The target is a DUF861 domain-containing protein from Actinomycetota, and the sequence used here may be one domain of it. Its site combines strands and loops, with small side chains such as alanine and threonine lying among charged arginines and glutamates.

Target sequence: MGASLAPRLPVTTTEESRMAPTAPHFDDPLTLALDVIGPKPNATRGEPVESGKVLFSDAHSETGVWECTAGAFAARREGYRETFCVIAGRGVLRNEDGTETQLAPGALVVTPEGWVGEWDITETVRKVYVVSYTEPRAA

The starting design, a 70-residue minibinder: GREELREALRAHIEGRVGIPAVFRVLGGFSEEEVLDLLDELSRSASPEQRKRAARLVRGVLYVIKNPRTR

Predicted starting complex, target first:
Amino acid sequence: MGASLAPRLPVTTTEESRMAPTAPHFDDPLTLALDVIGPKPNATRGEPVESGKVLFSDAHSETGVWECTAGAFAARREGYRETFCVIAGRGVLRNEDGTETQLAPGALVVTPEGWVGEWDITETVRKVYVVSYTEPRAA
Amino acid sequence: GREELREALRAHIEGRVGIPAVFRVLGGFSEEEVLDLLDELSRSASPEQRKRAARLVRGVLYVIKNPRTR
Repeated sequence: MGASLAPRLPVTTTEESRMAPTAPHFDDPLTLALDVIGPKPNATRGEPVESGKVLFSDAHSETGVWECTAGAFAARREGYRETFCVIAGRGVLRNEDGTETQLAPGALVVTPEGWVGEWDITETVRKVYVVSYTEPRAA
Repeated sequence: GREELREALRAHIEGRVGIPAVFRVLGGFSEEEVLDLLDELSRSASPEQRKRAARLVRGVLYVIKNPRTR
């Protein structure tokens, strides 16, 4: 009883004529020019300055590139979580329980909803991120 | 309660706990209540302790007041 009796191929009817969306792509996150946002108002040490560019956004999520210079700031995740990959720089996230999450090129990090902590950047960090909203946002 | 908050704030300005530990105990208090306790604790604070209090105000209270801050 082999797989030679393969099932019929799926068929899309003509009534579903609406075109599927395209898959946008974004070149060179390592070198992408970012818009300066400004000094972090939530800084706890130094004067870290953030920059960023939103590349994709919908009701469920935001994808972009972000950069922040050396310094520390307090942060929390309320109403969203964030997944990010560090593509340049160094630092740590200080967690409420006293542990530290290392930030270095290649680190894939998730800060879940409810996370509270402190970023402490020692070399300018650049990250590719996805913010995922707990509740879809109104259009 | 208020005594738990006071001790957390004191521990922070004295350098015994970091910023994230303070987030846990702030629930249920107004900004005014927190600032009043910080004023009280800061009256006898050293220069280093005053710097830690200022970092708490700038960092933690800002994030609480501005929930869209990342």

The binder's second helix lies against the target's Ala74, Arg94 to Glu96, and Val116 to Glu118. Its fourth helix runs along the target loop beginning at Pro41 and reaches Arg76, and its tail extends toward the target's Glu62.

All structures here are computed, and every verdict on binding is a prediction drawn from a modeled interface, with nothing measured. Each candidate carries one swap and is compared with the template, meaning the best design so far. The starting design serves as the first template.

Q: What does Arg70→Tyr do at the tip of the binder's tail?

A: It makes a far poorer predicted binder. Arg70 forms a salt bridge with the target's Glu62 and rests against its Tyr80. With tyrosine there, the binder cannot be placed reliably, so no new contacts can be read. Tyrosine is large but uncharged, which suggests that the charge pair helps anchor the tail.

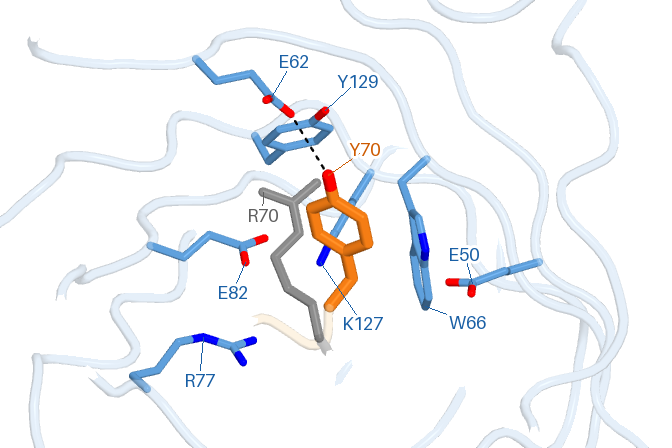
Arg70→Tyr near the target's Glu62, Arg77 and Tyr129, with the old side chain gray, the new one orange and target residues blue. These views use one predicted model apiece and draw its polar contacts as dashes; the text counts only contacts that most of the models share.

Q: How does Gly59→His fare in the fourth helix?

A: The calculation strongly disfavors it. Gly59 just grazes the target's Asn42, Ala43, Thr44 and Ala74, and the histidine candidate has no dependable bound arrangement. Glycine has no side chain, so a helix can approach its partner very closely there. A histidine ring probably needs more room than this spot offers.

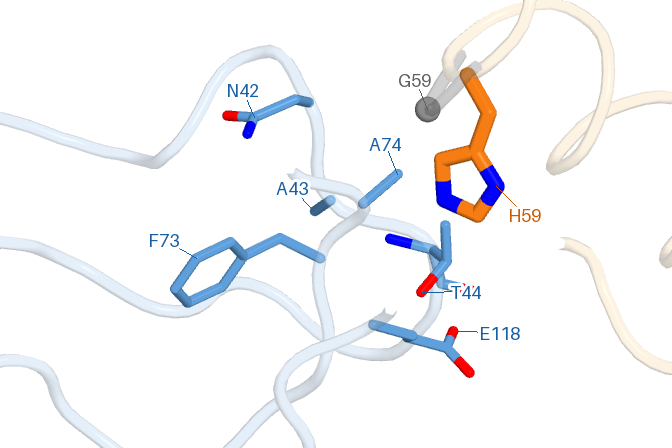
Gly59→His laid onto the template's pose, with the target's Asn42, Ala43, Thr44 and Ala74.

Q: What comes of Pro20→Phe in the second helix?

A: This candidate is a much poorer predicted binder. Pro20 nestles between two stretches of the target, Arg94 to Glu96 and Gly117 to Glu118. With phenylalanine, the position of the binder becomes uncertain. The compact proline ring seems to suit a space that a projecting aromatic ring would overfill.

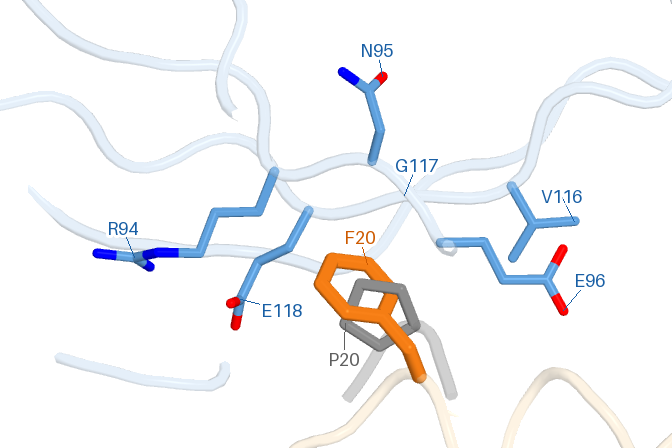
Pro20→Phe beside the target's Arg94 to Glu96 and Val116 to Glu118.

Q: And Pro67→Phe, in the loop after the fourth helix?

A: It is heavily disfavored by the calculation. Pro67 only brushes the target's Arg76 and Glu78, yet the candidate yields no trustworthy complex. Such light contacts do not explain so large a loss. Proline restricts the backbone, so it may help direct the tail toward the target.

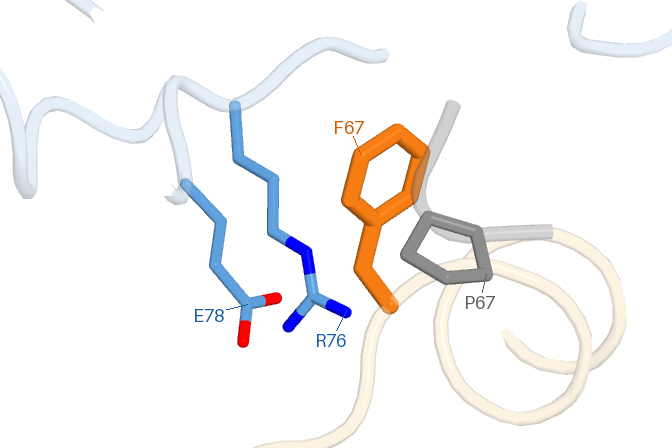
Pro67→Phe laid onto the template's pose, near the target's Arg76 and Glu78.

Q: How does the calculation treat Arg58→Glu?

A: It disfavors the swap by a wide margin. From the fourth helix, Arg58 leans on the target's Ala43 and forms a salt bridge with its Glu47. The glutamate candidate cannot be positioned with confidence. Losing arginine's long reach and charged head probably matters, and a negative charge facing Glu47 could add repulsion.

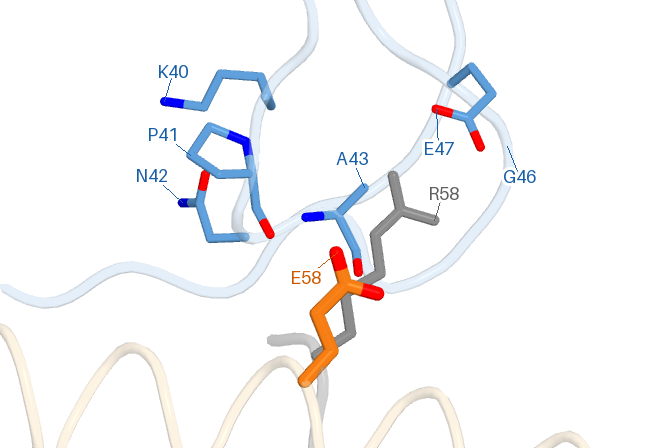
Arg58→Glu laid onto the template's pose, with the target's Ala43 and Glu47.

Q: What is the effect of Gly59→Leu?

A: The result is a far poorer predicted binder. The light contact of glycine with the target's Asn42 to Thr44 and Ala74 gives way to an unresolved binding mode. Leucine is nonpolar and forms helices readily, yet it fares like histidine. Bulk is the likely shared problem.

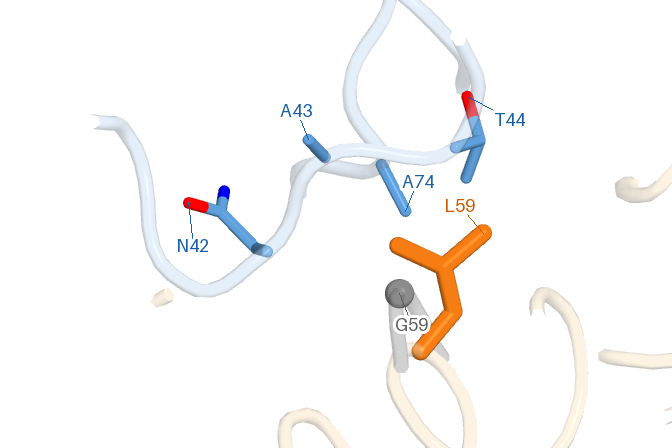
Gly59→Leu laid onto the template's pose, among the target's Asn42, Ala43, Thr44 and Ala74.

Q: Where does Arg58→Lys leave the design?

A: It is strongly disfavored by the calculation. Lysine keeps the positive charge that arginine presents to the target's Glu47, but no reliable complex emerges. Charge alone is therefore insufficient in this template. Arginine reaches farther and offers several hydrogen bonds from a flat head, which may be what both replacements lack.

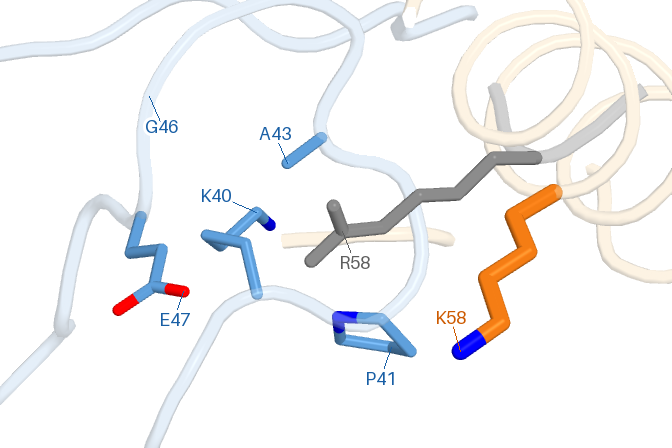
Arg58→Lys near the target's Lys40, Ala43 and Glu47.

Q: What happens with Val63→Gln in the fourth helix?

A: It gives a much poorer predicted binder. Val63 fits against the target's Asn42, Ala74 and Arg76, while the glutamine candidate has no well-defined placement. A short nonpolar side chain appears to suit this spot. Glutamine is longer, and its amide would be costly to bury without hydrogen-bond partners.

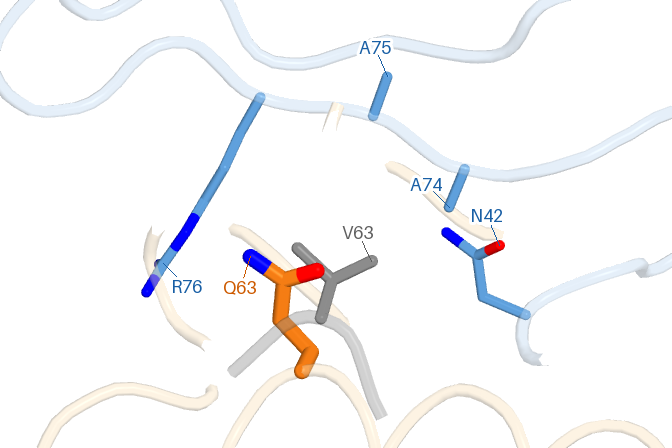
Val63→Gln with the target's Asn42, Ala74, Ala75 and Arg76.

Q: How does Ile64→Gln, one residue along, compare with the template?

A: Predicted binding is about unchanged, and the template stays. Isoleucine and glutamine both make only glancing contact with the target's Arg76. This side chain seems to lie at the rim of the interface, where polarity matters little.

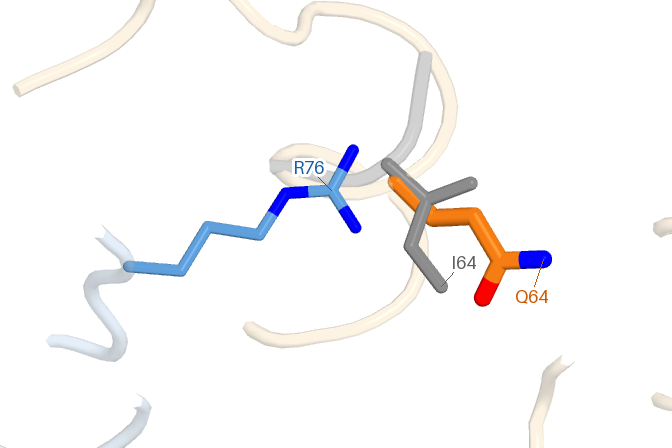
Ile64→Gln next to the target's Arg76.

Q: What does Gly59→Ala do?

A: It makes a better predicted binder and becomes the template. Where glycine only skimmed the surface, the alanine methyl group sits against the target's Asn42. The binder's Arg55 also gains contact with Ala43 and a hydrogen bond to the backbone of Gly46. A methyl group plausibly fills a gap too small for histidine or leucine, and alanine generally steadies a helix.

There are losses too. The binder's Tyr62 leaves Asn42, and its Arg58 gives up both Ala43 and the salt bridge with Glu47. That bridge is thus dispensable in this model, despite the earlier results at position 58.

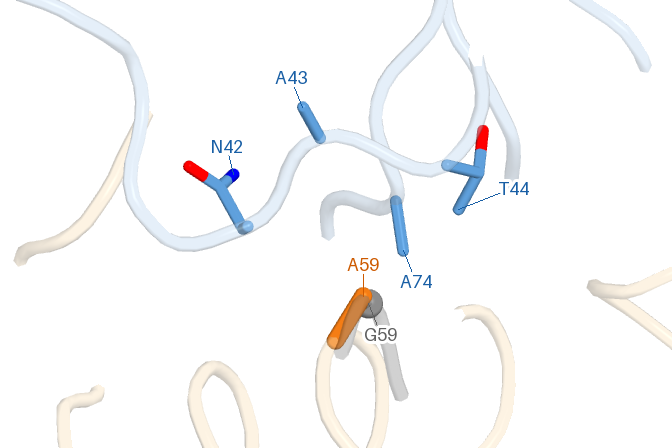
Gly59→Ala with the target's Asn42, Ala43, Thr44 and Ala74.

Q: What follows from Gly18→Arg, in the loop before the second helix?

A: The calculation neither favors nor disfavors it, so it is not kept. Gly18 has no consistent contact with the target. Arginine lies against the target's Glu118 and forms a salt bridge with it, but also approaches the positive Arg94.

The binder moves on the site as well. Its Pro20 gains Ala74 and Glu118 but loses Glu96, and its Arg24 gains Val116. Meanwhile its Ile19 loses Glu118 and its Arg55 loses Ala43. These gains and losses may simply cancel.

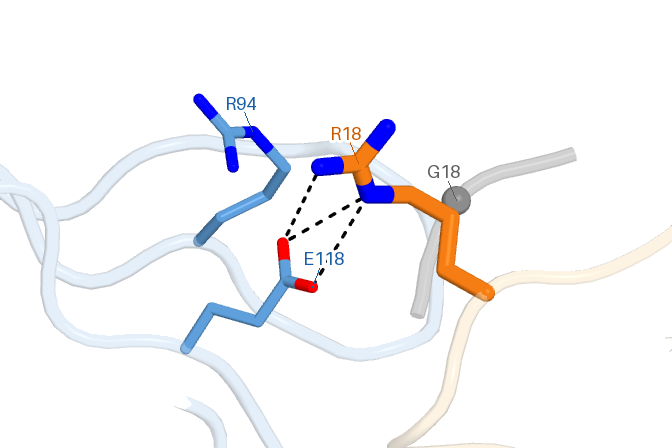
Gly18→Arg with the target's Arg94 and Glu118.

Q: How does Leu56→Gln fare in the fourth helix?

A: This is a far better predicted binder, and it takes over as the template, carrying Ala59 with it. Leucine only grazes the target's Thr44, whereas glutamine settles against it. A flexible polar side chain may suit the neighborhood of the threonine hydroxyl better than a branched hydrocarbon does. No new hydrogen bond is seen, however, and the contacts do not fully explain the size of the gain.

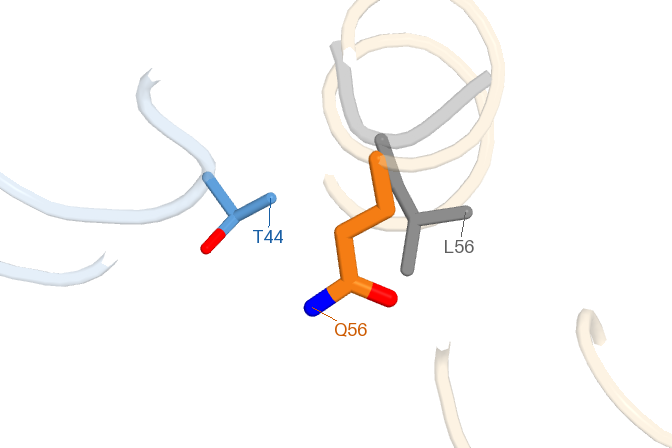
Leu56→Gln beside the target's Thr44.

Q: What about Ile19→Gln in the second helix?

A: The calculation disfavors it. In the current template, Ile19 lies against the target's Thr44, Ala74 and Glu118. Glutamine keeps Ala74 and Glu118 and adds a hydrogen bond to the backbone of Gly117, but it loses Thr44. The new bond apparently does not repay the loss of isoleucine's nonpolar fit.

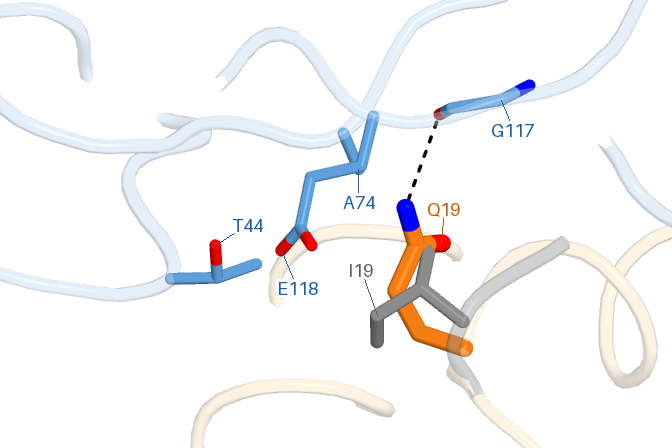
Ile19→Gln with the target's Thr44, Ala74, Gly117 and Glu118.

Q: How does Pro20→Phe behave in the template carrying Gln56 and Ala59?

A: It is again a far poorer predicted binder, though this time its contacts can be read. Proline touches the target's Asn95, Glu96 and Gly117. Phenylalanine keeps Glu96 and Gly117, drops Asn95, and adds Val116 and Glu118. Next door, the binder's Ile19 loses its hold on Thr44, Ala74 and Glu118. The large ring seems to make its own contacts by prying its neighbor off the surface.

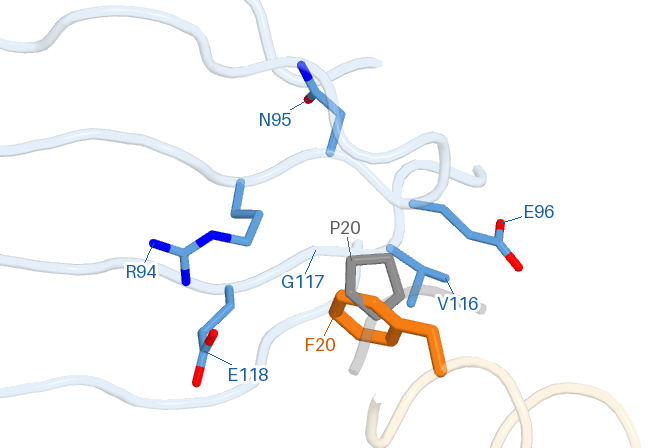
Pro20→Phe among the target's Arg94 to Glu96 and Val116 to Glu118.

Q: And how does Gly18→Arg behave in that same template?

A: Here the calculation favors it, and it joins Gln56 and Ala59 in a new template. Where glycine had no lasting contact, arginine lies against the target's Arg94, without the Glu118 salt bridge seen earlier. The binder's Pro20 trades Glu96 for Glu118, and its Ile64 loses close contact with Arg76.

Arginines can stack despite their like charges, but these contacts do not clearly explain the gain. The same swap was neutral before Gln56 was present, so its value appears to depend on context.

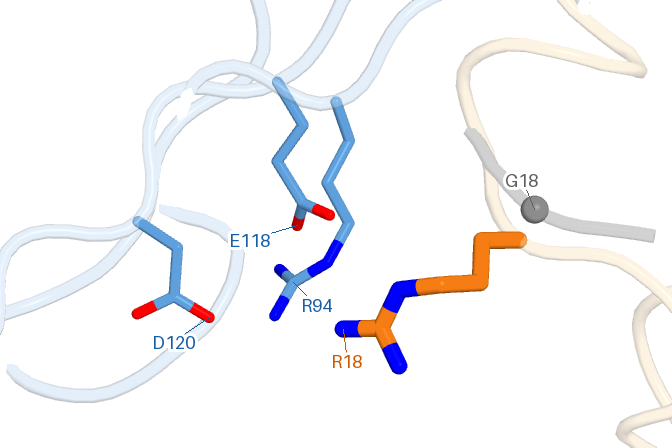
Gly18→Arg near the target's Arg94, Glu118 and Asp120.

Q: What is the result of Ile19→Ala?

A: The candidate is a poorer predicted binder. Isoleucine spans the target's Thr44, Ala74 and Glu118, while alanine only just reaches Thr44. The binder's Pro20 also loses Asn95. Taken with the glutamine result, this suggests that position 19 needs both size and nonpolar character.

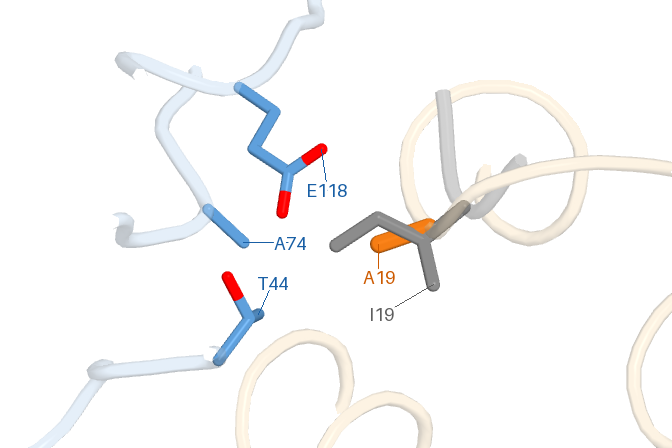
Ile19→Ala with the target's Thr44, Ala74 and Glu118.

Q: What does Ile64→Pro do in the fourth helix?

A: It is strongly disfavored by the calculation. In this template the backbone of Ile64 forms a hydrogen bond with the target's Arg76, and with proline no credible complex is found. Since glutamine was tolerated here earlier, the backbone is the likelier cause. Proline lacks an amide hydrogen and tends to bend helices, which could disturb both this bond and the neighboring Val63.

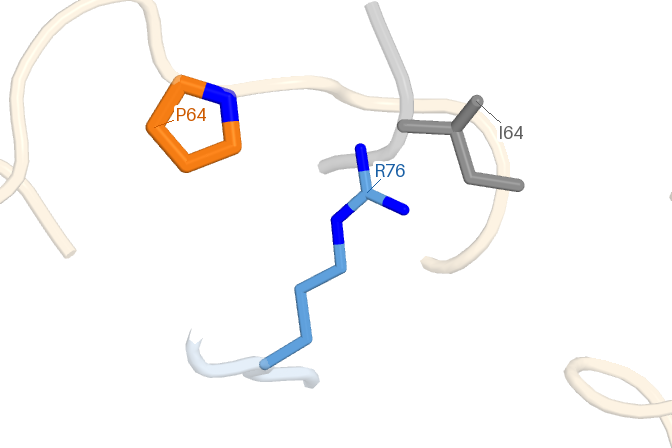
Ile64→Pro laid onto the template's pose, beside the target's Arg76.

The best design overall carries Gly18→Arg/Leu56→Gln/Gly59→Ala. It is a far better predicted binder than the starting design, and its interface is modeled with confidence.

Final sequence: GREELREALRAHIEGRVRIPAVFRVLGGFSEEEVLDLLDELSRSASPEQRKRAARQVRAVLYVIKNPRTR

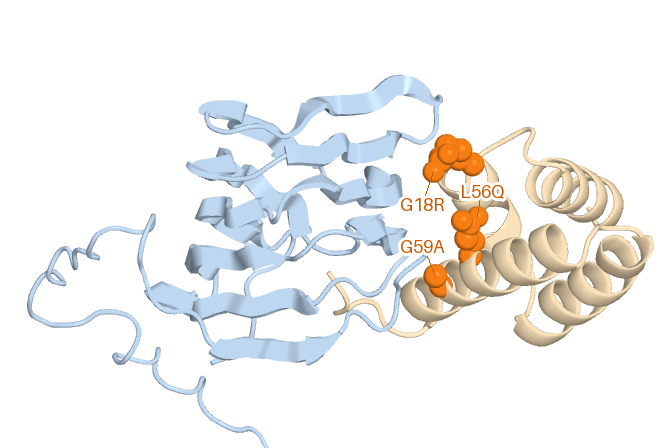
The whole final complex, with the target pale blue, the binder pale orange and the side chains that differ from the start shown as orange spheres.

For this target, the predictions favor two closely seated helices with carefully sized side chains. On the second helix, they favor a sizable nonpolar Ile19 spanning the target's Thr44, Ala74 and Glu118, and a compact Pro20 against its Asn95 and Gly117. Arg18, just before that helix, helps once Gln56 is present. On the fourth helix, they favor polar Gln56 against the target's Thr44, small Ala59 against its Asn42, and nonpolar Val63 against its Ala74 and Arg76. In the tail, they favor keeping Pro67 and the Arg70 that pairs with the target's Glu62.

The modeled interface also uses the binder's Phe23 against Ala74 and Val116, its Arg24 paired with Glu96, and its Arg55 hydrogen-bonded to the backbone of Ala43 and Gly46, though no swap tests these. Arg58 is safest retained, even though its salt bridge disappears.

The predictions disfavor bulk at binder positions 20 and 59, glutamine at 19 or 63, a side chain as small as alanine at 19, and proline at 64.